The target was a LysR-family regulatory helix-turn-helix protein from Negativicutes, possibly just one domain of it.

Target sequence: MLRRIKYFQAVVRCHSFTEAAAECFVSQSAISQQVRSLEKELGVSLLSRENRHFSLTPAGEYFYTQSLSLTQGLENICKETSKMGLSHA

Starting minibinder: MSYYELKNMSEKEKRRYIQELLSRIDRLLEEMIDEGISEDEYDIILDIIAEAPASADNIDEAIKVHEEIVKYLEEILRKMRRRRRQ

Predicted complex (target, then binder):
Amino acid sequence: MLRRIKYFQAVVRCHSFTEAAAECFVSQSAISQQVRSLEKELGVSLLSRENRHFSLTPAGEYFYTQSLSLTQGLENICKETSKMGLSHA
Amino acid sequence: MSYYELKNMSEKEKRRYIQELLSRIDRLLEEMIDEGISEDEYDIILDIIAEAPASADNIDEAIKVHEEIVKYLEEILRKMRRRRRQ
């Protein structure tokens, strides 16, 4: 789930599946499928997709804004924990 | 690509090469669809492609991971095309 949330955040930030895929070093097909899988897990659409464009749904706006600090905080916790392993020698 | 060849590439060259690998991966995935890959198998492949880069700690490892993904997809596609001809 965390990886899928990060992919969603990248798509919103870049306003482009293609640019988000490039930034995350993942294929466009894979990042698109991961975002769809996140929507399935939540039971709600986060993006409204029309032709080759998309926009945030109200749920998407809420999820994006609320998840940013949480995912960044979790990543920081993981990094600080890992530093304890390196200095434990 | 060998460790020595990667070491001689600039950061900009490495980023361009990854984008070329990603473009190739997308084209291979489209070919698999054209060959009639099942939806279940396709979803498994996409999960692998999305997860594999997470193990790379730097751009050189990321390049090698994507080269392996290309080889993996090429082999699958080759097997699919051989079956189709029968």
């Amino acid at each position: 789930m965390l990886r899928r949330i990060k992919y969603f955040q990248a798509v919103v930030r870049c306003h482009s599946f293609t640019e988000a895929a490039a930034e995350c070093f993942v294929s466009q097909s894979a990042i698109s499928q991961q975002v769809r899988s996140l929507e399935k897990e939540l039971g709600v659409s986060l993006l409204s997709r029309e032709n080759r464009h998309f926009s945030l749904t109200p749920a998407g706006e809420y999820f994006y804004t609320q998840s940013l600090s949480l995912t960044q905080g979790l990543e920081n916790i993981c990094k600080e924990t890992s530093k304890m392993g390196l200095s434990h020698a | 690509m060998s460790y020595y060849e990667l070491k001689n590439m600039s950061e900009k060259e490495k980023r361009r090469y990854i984008q070329e690998l990603l473009s190739r991966i997308d084209r291979l995935l489209e070919e698999m669809i054209d060959e009639g890959i099942s939806e279940d198998e396709y979803d498994i492949i996409l999960d692998i492609i999305a997860e594999a880069p997470a193990s790379a700690d730097n751009i050189d490892e990321a390049i090698k991971v994507h080269e392996e993904i290309v080889k993996y997809l090429e082999e699958i596609l080759r097997k699919m095309r051989r079956r189709r001809r029968q």

All structures and effects described here are predictions from a structural model, and none has been measured.

The first mutant was S10→T, in a binder loop where serine had no lasting contact with the target. According to the structural model, binding was essentially unaffected. Threonine made no contact either, so its extra methyl group probably had nothing to act on.

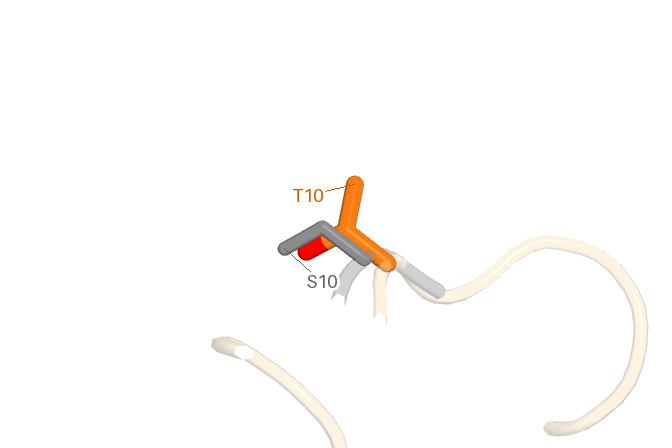
S10→T, with the old side chain gray and the new one orange; target residues, blue in these close-ups, are too distant to be drawn. Here and below, any dashes link polar atoms that lie close in one sampled model; the text follows the consensus of the predictions, so the two can differ.

Next came A54→S in binder helix 3, where alanine did not engage the target. Note on this mutation: it improved predicted affinity. Serine formed no persistent contact either, so the contacts did not explain the gain. This mutant became the baseline.

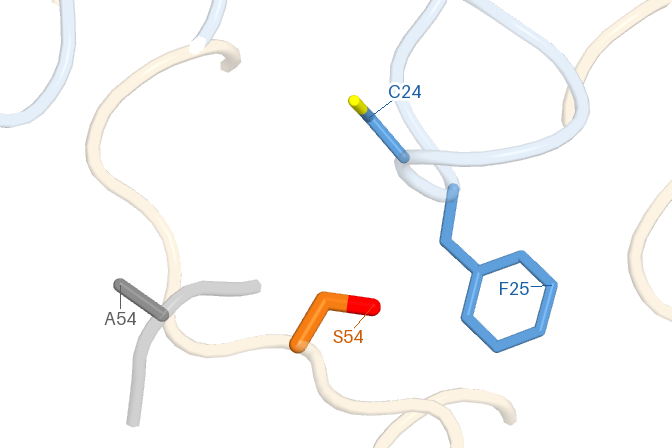
A54→S near target C24 and F25, with the old binder laid onto the new pose.

Evaluated P53→V, at the neighboring proline, which also had no regular contact with the target. This binder was predicted to bind far more weakly than the baseline. The model could not place it reliably on the target, leaving no contacts to interpret. Proline restricts the backbone, and this version of the binder may have depended on that restraint.

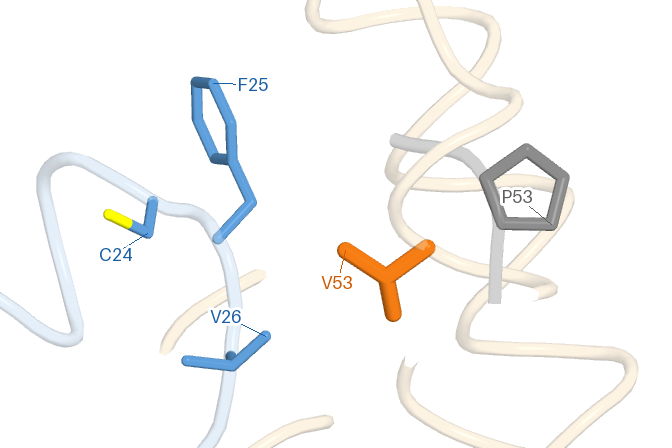
P53→V beside target C24, F25 and V26.

The L22→R mutant altered a helix 2 leucine that lay against target F25, V26 and S27. Set against the baseline, its predicted binding was far inferior, and no dependable binding mode emerged. A long, charged side chain was probably a poor substitute on this largely nonpolar patch, where burial would cost it its surrounding water.

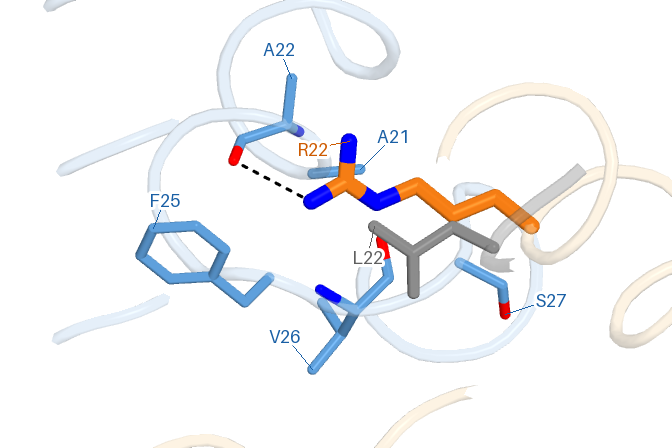
L22→R with target A21, A22, F25, V26 and S27.

D47→Q replaced a helix 3 aspartate that formed a salt bridge with target R4 and hydrogen bonds with Q33 and Q34. According to the model, the mutation decreased binding. Glutamine lost the salt bridge and only grazed the two target glutamines. The site appeared to need the negative charge, the shorter reach or both.

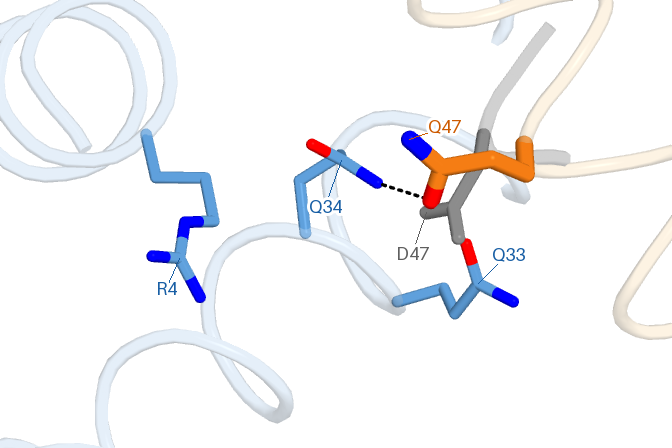
D47→Q with target R4, Q33 and Q34.

S54→R put arginine in place of the baseline's serine, which had no sustained target contact. Note on this mutation: it weakened predicted affinity. The arginine did reach the target, resting against R3, but bringing two positive charges together may have cost more than the contact was worth.

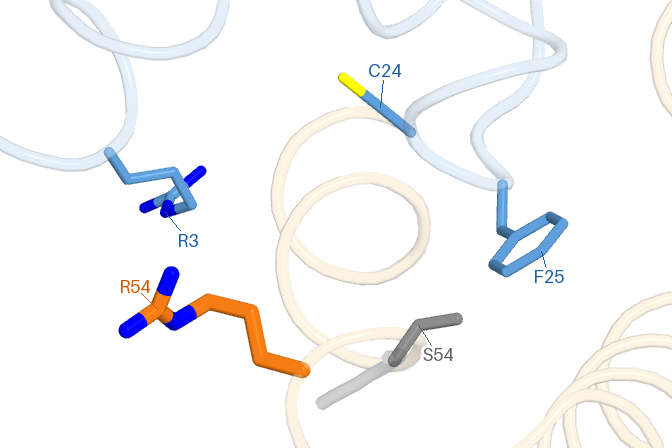
S54→R with target R3, C24 and F25.

Evaluated R81→K in helix 4, where the arginine was not part of the interface. This binder was expected to bind about as strongly as the baseline, which stayed in place. Lysine kept the charge and likewise stayed clear of the target, which probably explained the lack of effect.

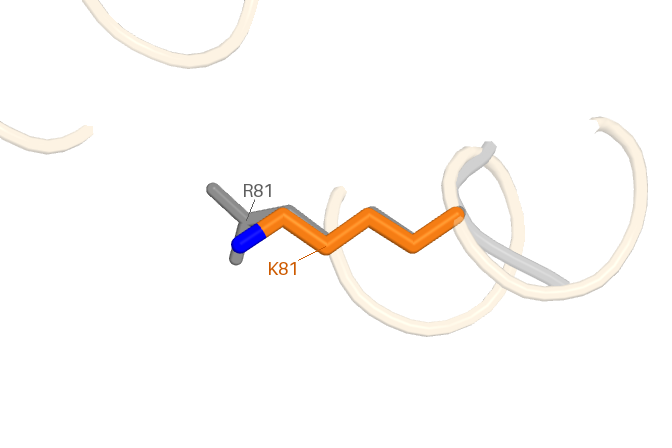
R81→K, with no target residue near enough to be drawn.

The I18→T mutant changed a helix 2 isoleucine that leaned on target F25. Compared with the baseline, its computed binding was inferior. Threonine still met F25, but binder Q19 lost its contact with target A22. The smaller, more polar side chain likely covered the aromatic ring less well.

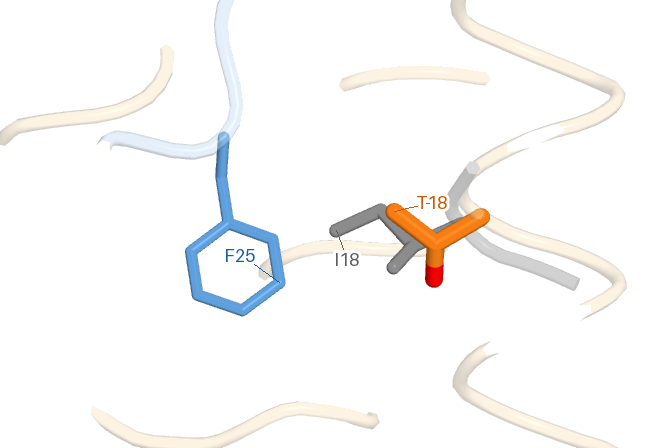
I18→T beside target F25.

Q19→L changed the adjacent glutamine, which in the baseline sat against target A22. According to the model, binding stayed about the same, and the mutation was not kept. Leucine made the same contact, suggesting that the glutamine's amide contributed little and that extra hydrophobicity earned nothing here.

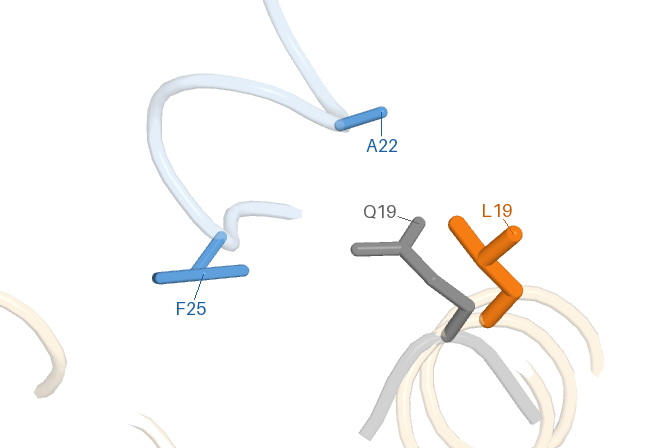
Q19→L with target A22 and F25.

A50→V enlarged a helix 3 alanine that touched target Q34 and hydrogen-bonded through its backbone to Y7. Note on this mutation: it lowered predicted affinity. Valine pressed against target R3, Y7 and Q34, but the hydrogen bond disappeared, as did the contact between binder I49 and target A30. The branched side chain probably kept the helix from seating as closely.

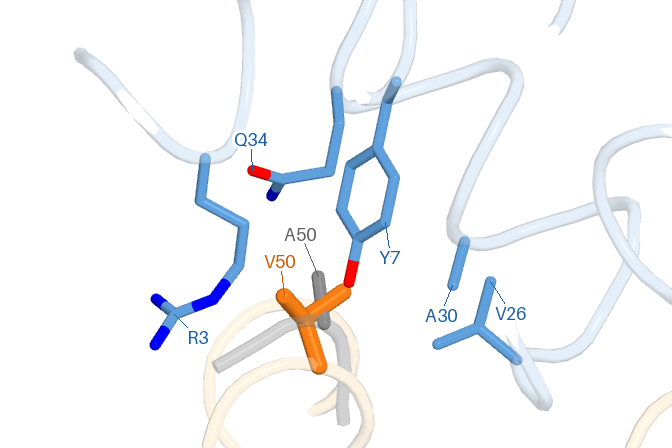
A50→V with target R3, Y7, V26, A30 and Q34.

Evaluated H66→N in helix 4, where histidine lay against target F25 and hydrogen-bonded to its backbone. This binder was predicted to bind far more strongly than the baseline. Asparagine kept the hydrogen bond and gave up the packing, while binder I25 now met target S27, binder S54 met R3, and binder A62 met F25. The smaller side chain seemingly let the binder settle closer without sacrificing its polar anchor. This mutant became the baseline.

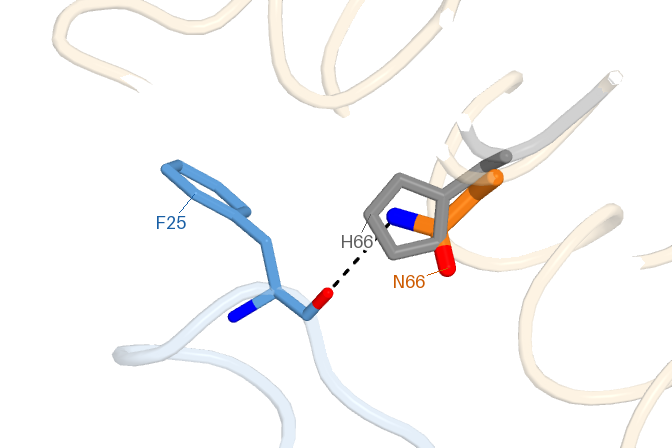
H66→N beside target F25.

The P53→V mutation was then made in the binder carrying N66, where the proline just brushed target C24, F25 and V26. Set against this baseline, its predicted binding was superior. Valine nestled against F25 and V26, and the backbone of binder D43 gained a hydrogen bond to target Q33. Meanwhile, binder D26 lost a hydrogen bond to S27, and binder E51 stopped packing against R3.

The same mutation had been very damaging in the model when position 66 was histidine. Asparagine there had perhaps shifted the fit enough to accommodate valine and make proline's restraint unnecessary. The mutation was carried forward with S54 and N66.

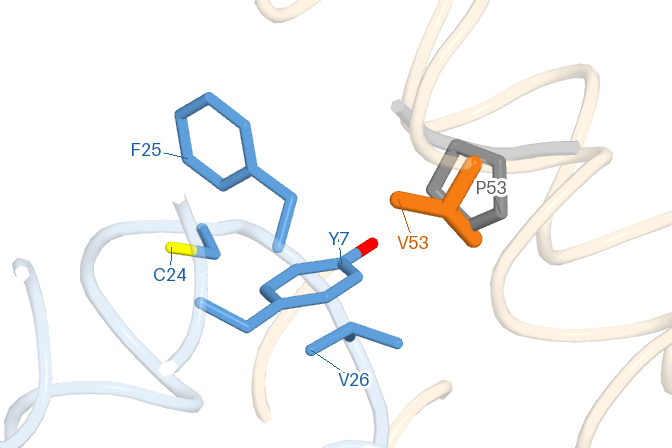
P53→V with target Y7, C24, F25 and V26.

I25→N replaced a helix 2 isoleucine that rested on target S27. According to the model, this decreased binding. Asparagine only skimmed S27 and formed no hydrogen bond in exchange. Although the target residue was polar, it was apparently better served by a bulky nonpolar neighbor.

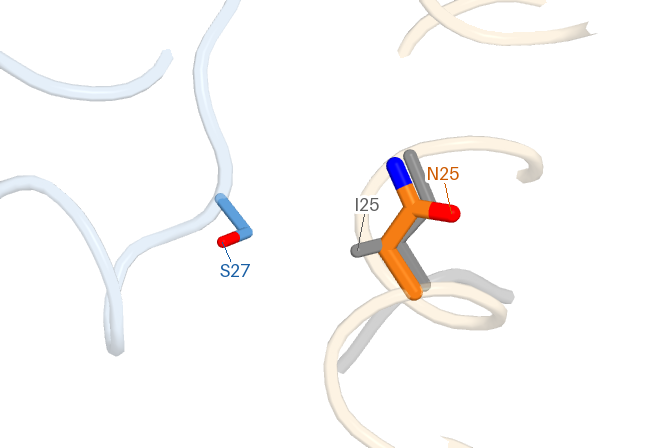
I25→N beside target S27.

S54→A restored the original alanine at a position where serine now touched target R3. Note on this reversal: it left predicted affinity roughly as it was, so serine stayed. Alanine touched R3 too. Whatever advantage serine had offered earlier was no longer evident, and either small residue seemed to suit this interface.

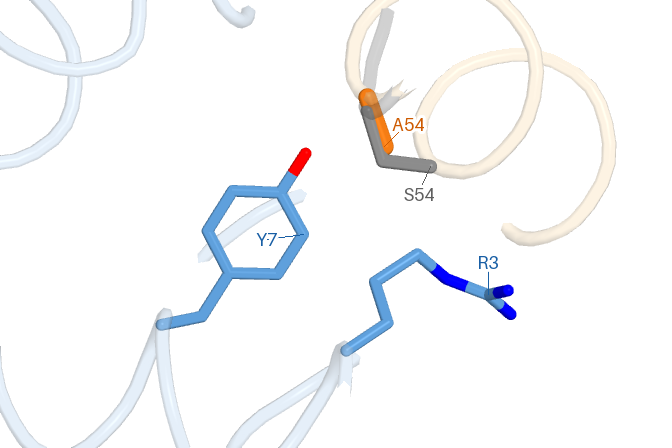
S54→A with target R3 and Y7.

Evaluated D26→S in helix 2. The aspartate lay against target S27 and hydrogen-bonded to the backbone of Q28 and S29 and to the S29 side chain. This binder was predicted to bind far more weakly than the baseline.

Serine made only glancing contact with S27 and S29. The binder also lost the hydrogen bonds from its D43 and D47 to target Q33, and the contact of its L46 with S29. A new salt bridge between binder E39 and target K40 did not compensate. The carboxylate had probably capped the exposed backbone NH groups at the start of a target helix, a role for which serine was too short and lacked the charge.

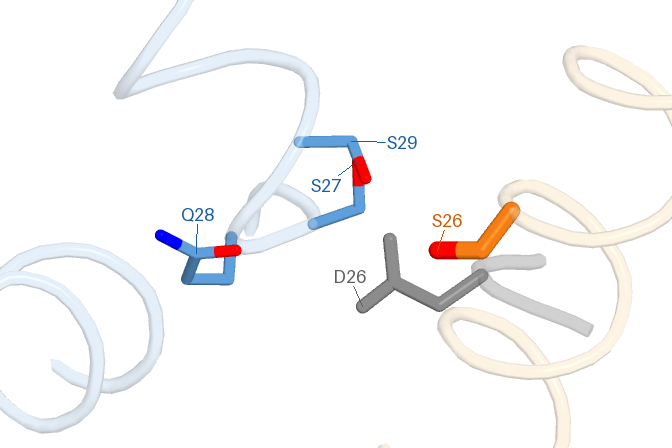
D26→S with target S27, Q28 and S29.

The D26→E mutant lengthened that same aspartate, the baseline's link to target S27, Q28 and S29. Its computed binding was practically indistinguishable from the baseline's, and aspartate was retained. Glutamate preserved the hydrogen bonds and added one to S27. Binder E51 gained packing against target R3, while binder I25 came away from S27 and binder V53 from F25. Together with the serine result, this suggested that the carboxylate mattered more than its exact reach.

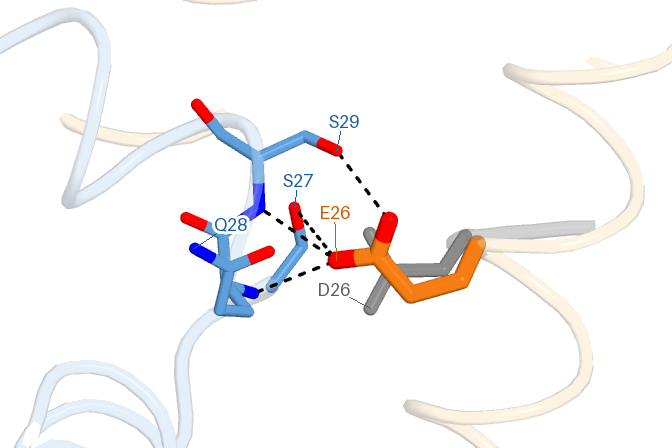
D26→E with target S27, Q28 and S29.

V53→A trimmed the valine that sat against target F25 and V26. According to the model, binding was about the same, and valine stayed. Alanine touched only V26, and the salt bridge between binder E51 and target R3 was lost. The earlier gain at this position may therefore have owed more to removing proline than to valine's bulk.

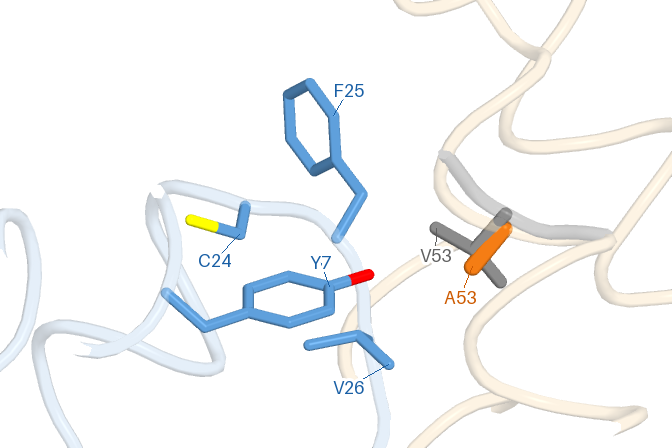
V53→A with target Y7, C24, F25 and V26.

R15→H changed a helix 2 arginine that made only fleeting contact with target F25. Note on this mutation: it left predicted affinity about level with the baseline, and it was not adopted. Histidine was just as marginal a contact, so the position probably lay too far out to matter much.

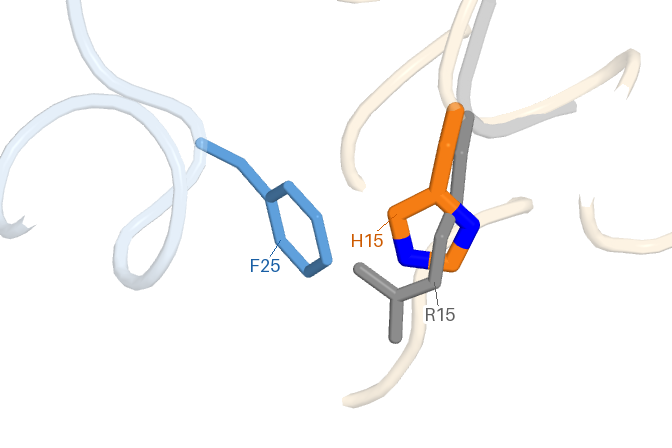
R15→H near target F25.

The best design carried A54→S, H66→N and P53→V. It was predicted to bind far better than the starting minibinder, with a confidently modelled interface.

Final sequence: MSYYELKNMSEKEKRRYIQELLSRIDRLLEEMIDEGISEDEYDIILDIIAEAVSSADNIDEAIKVNEEIVKYLEEILRKMRRRRRQ

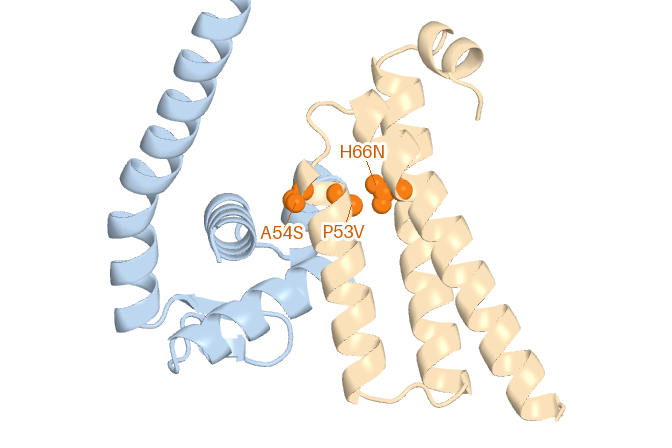
The final complex, with the target pale blue, the binder pale orange and the side chains that differ from the start as orange spheres.

Overall, the predictions favored nonpolar cover for target F25 and V26, supplied by binder I18, L22, V53, I59 and A62, along with I25 against target S27. They favored a compact asparagine at binder position 66, hydrogen-bonded to the F25 backbone. With that in place, valine or alanine suited position 53.

The favored polar anchors were acidic: aspartate or glutamate at binder position 26 for the start of the target helix at Q28 and S29, and aspartate at 47 for target R4, Q33 and Q34. Binder L46 lay across target S29, A30 and Q33, though it was never varied. Small residues were preferred where helix 3 approached the target, with alanine at 50 and serine or alanine at 54. Conservative changes away from the interface, and swaps at binder positions 15 and 19, made little difference.

The predictions argued against polar or charged replacements at binder positions 18, 22 and 25, removing the carboxylate at 26 or 47, added bulk at 50, and arginine facing target R3. They also cautioned against valine at 53 while histidine occupied 66.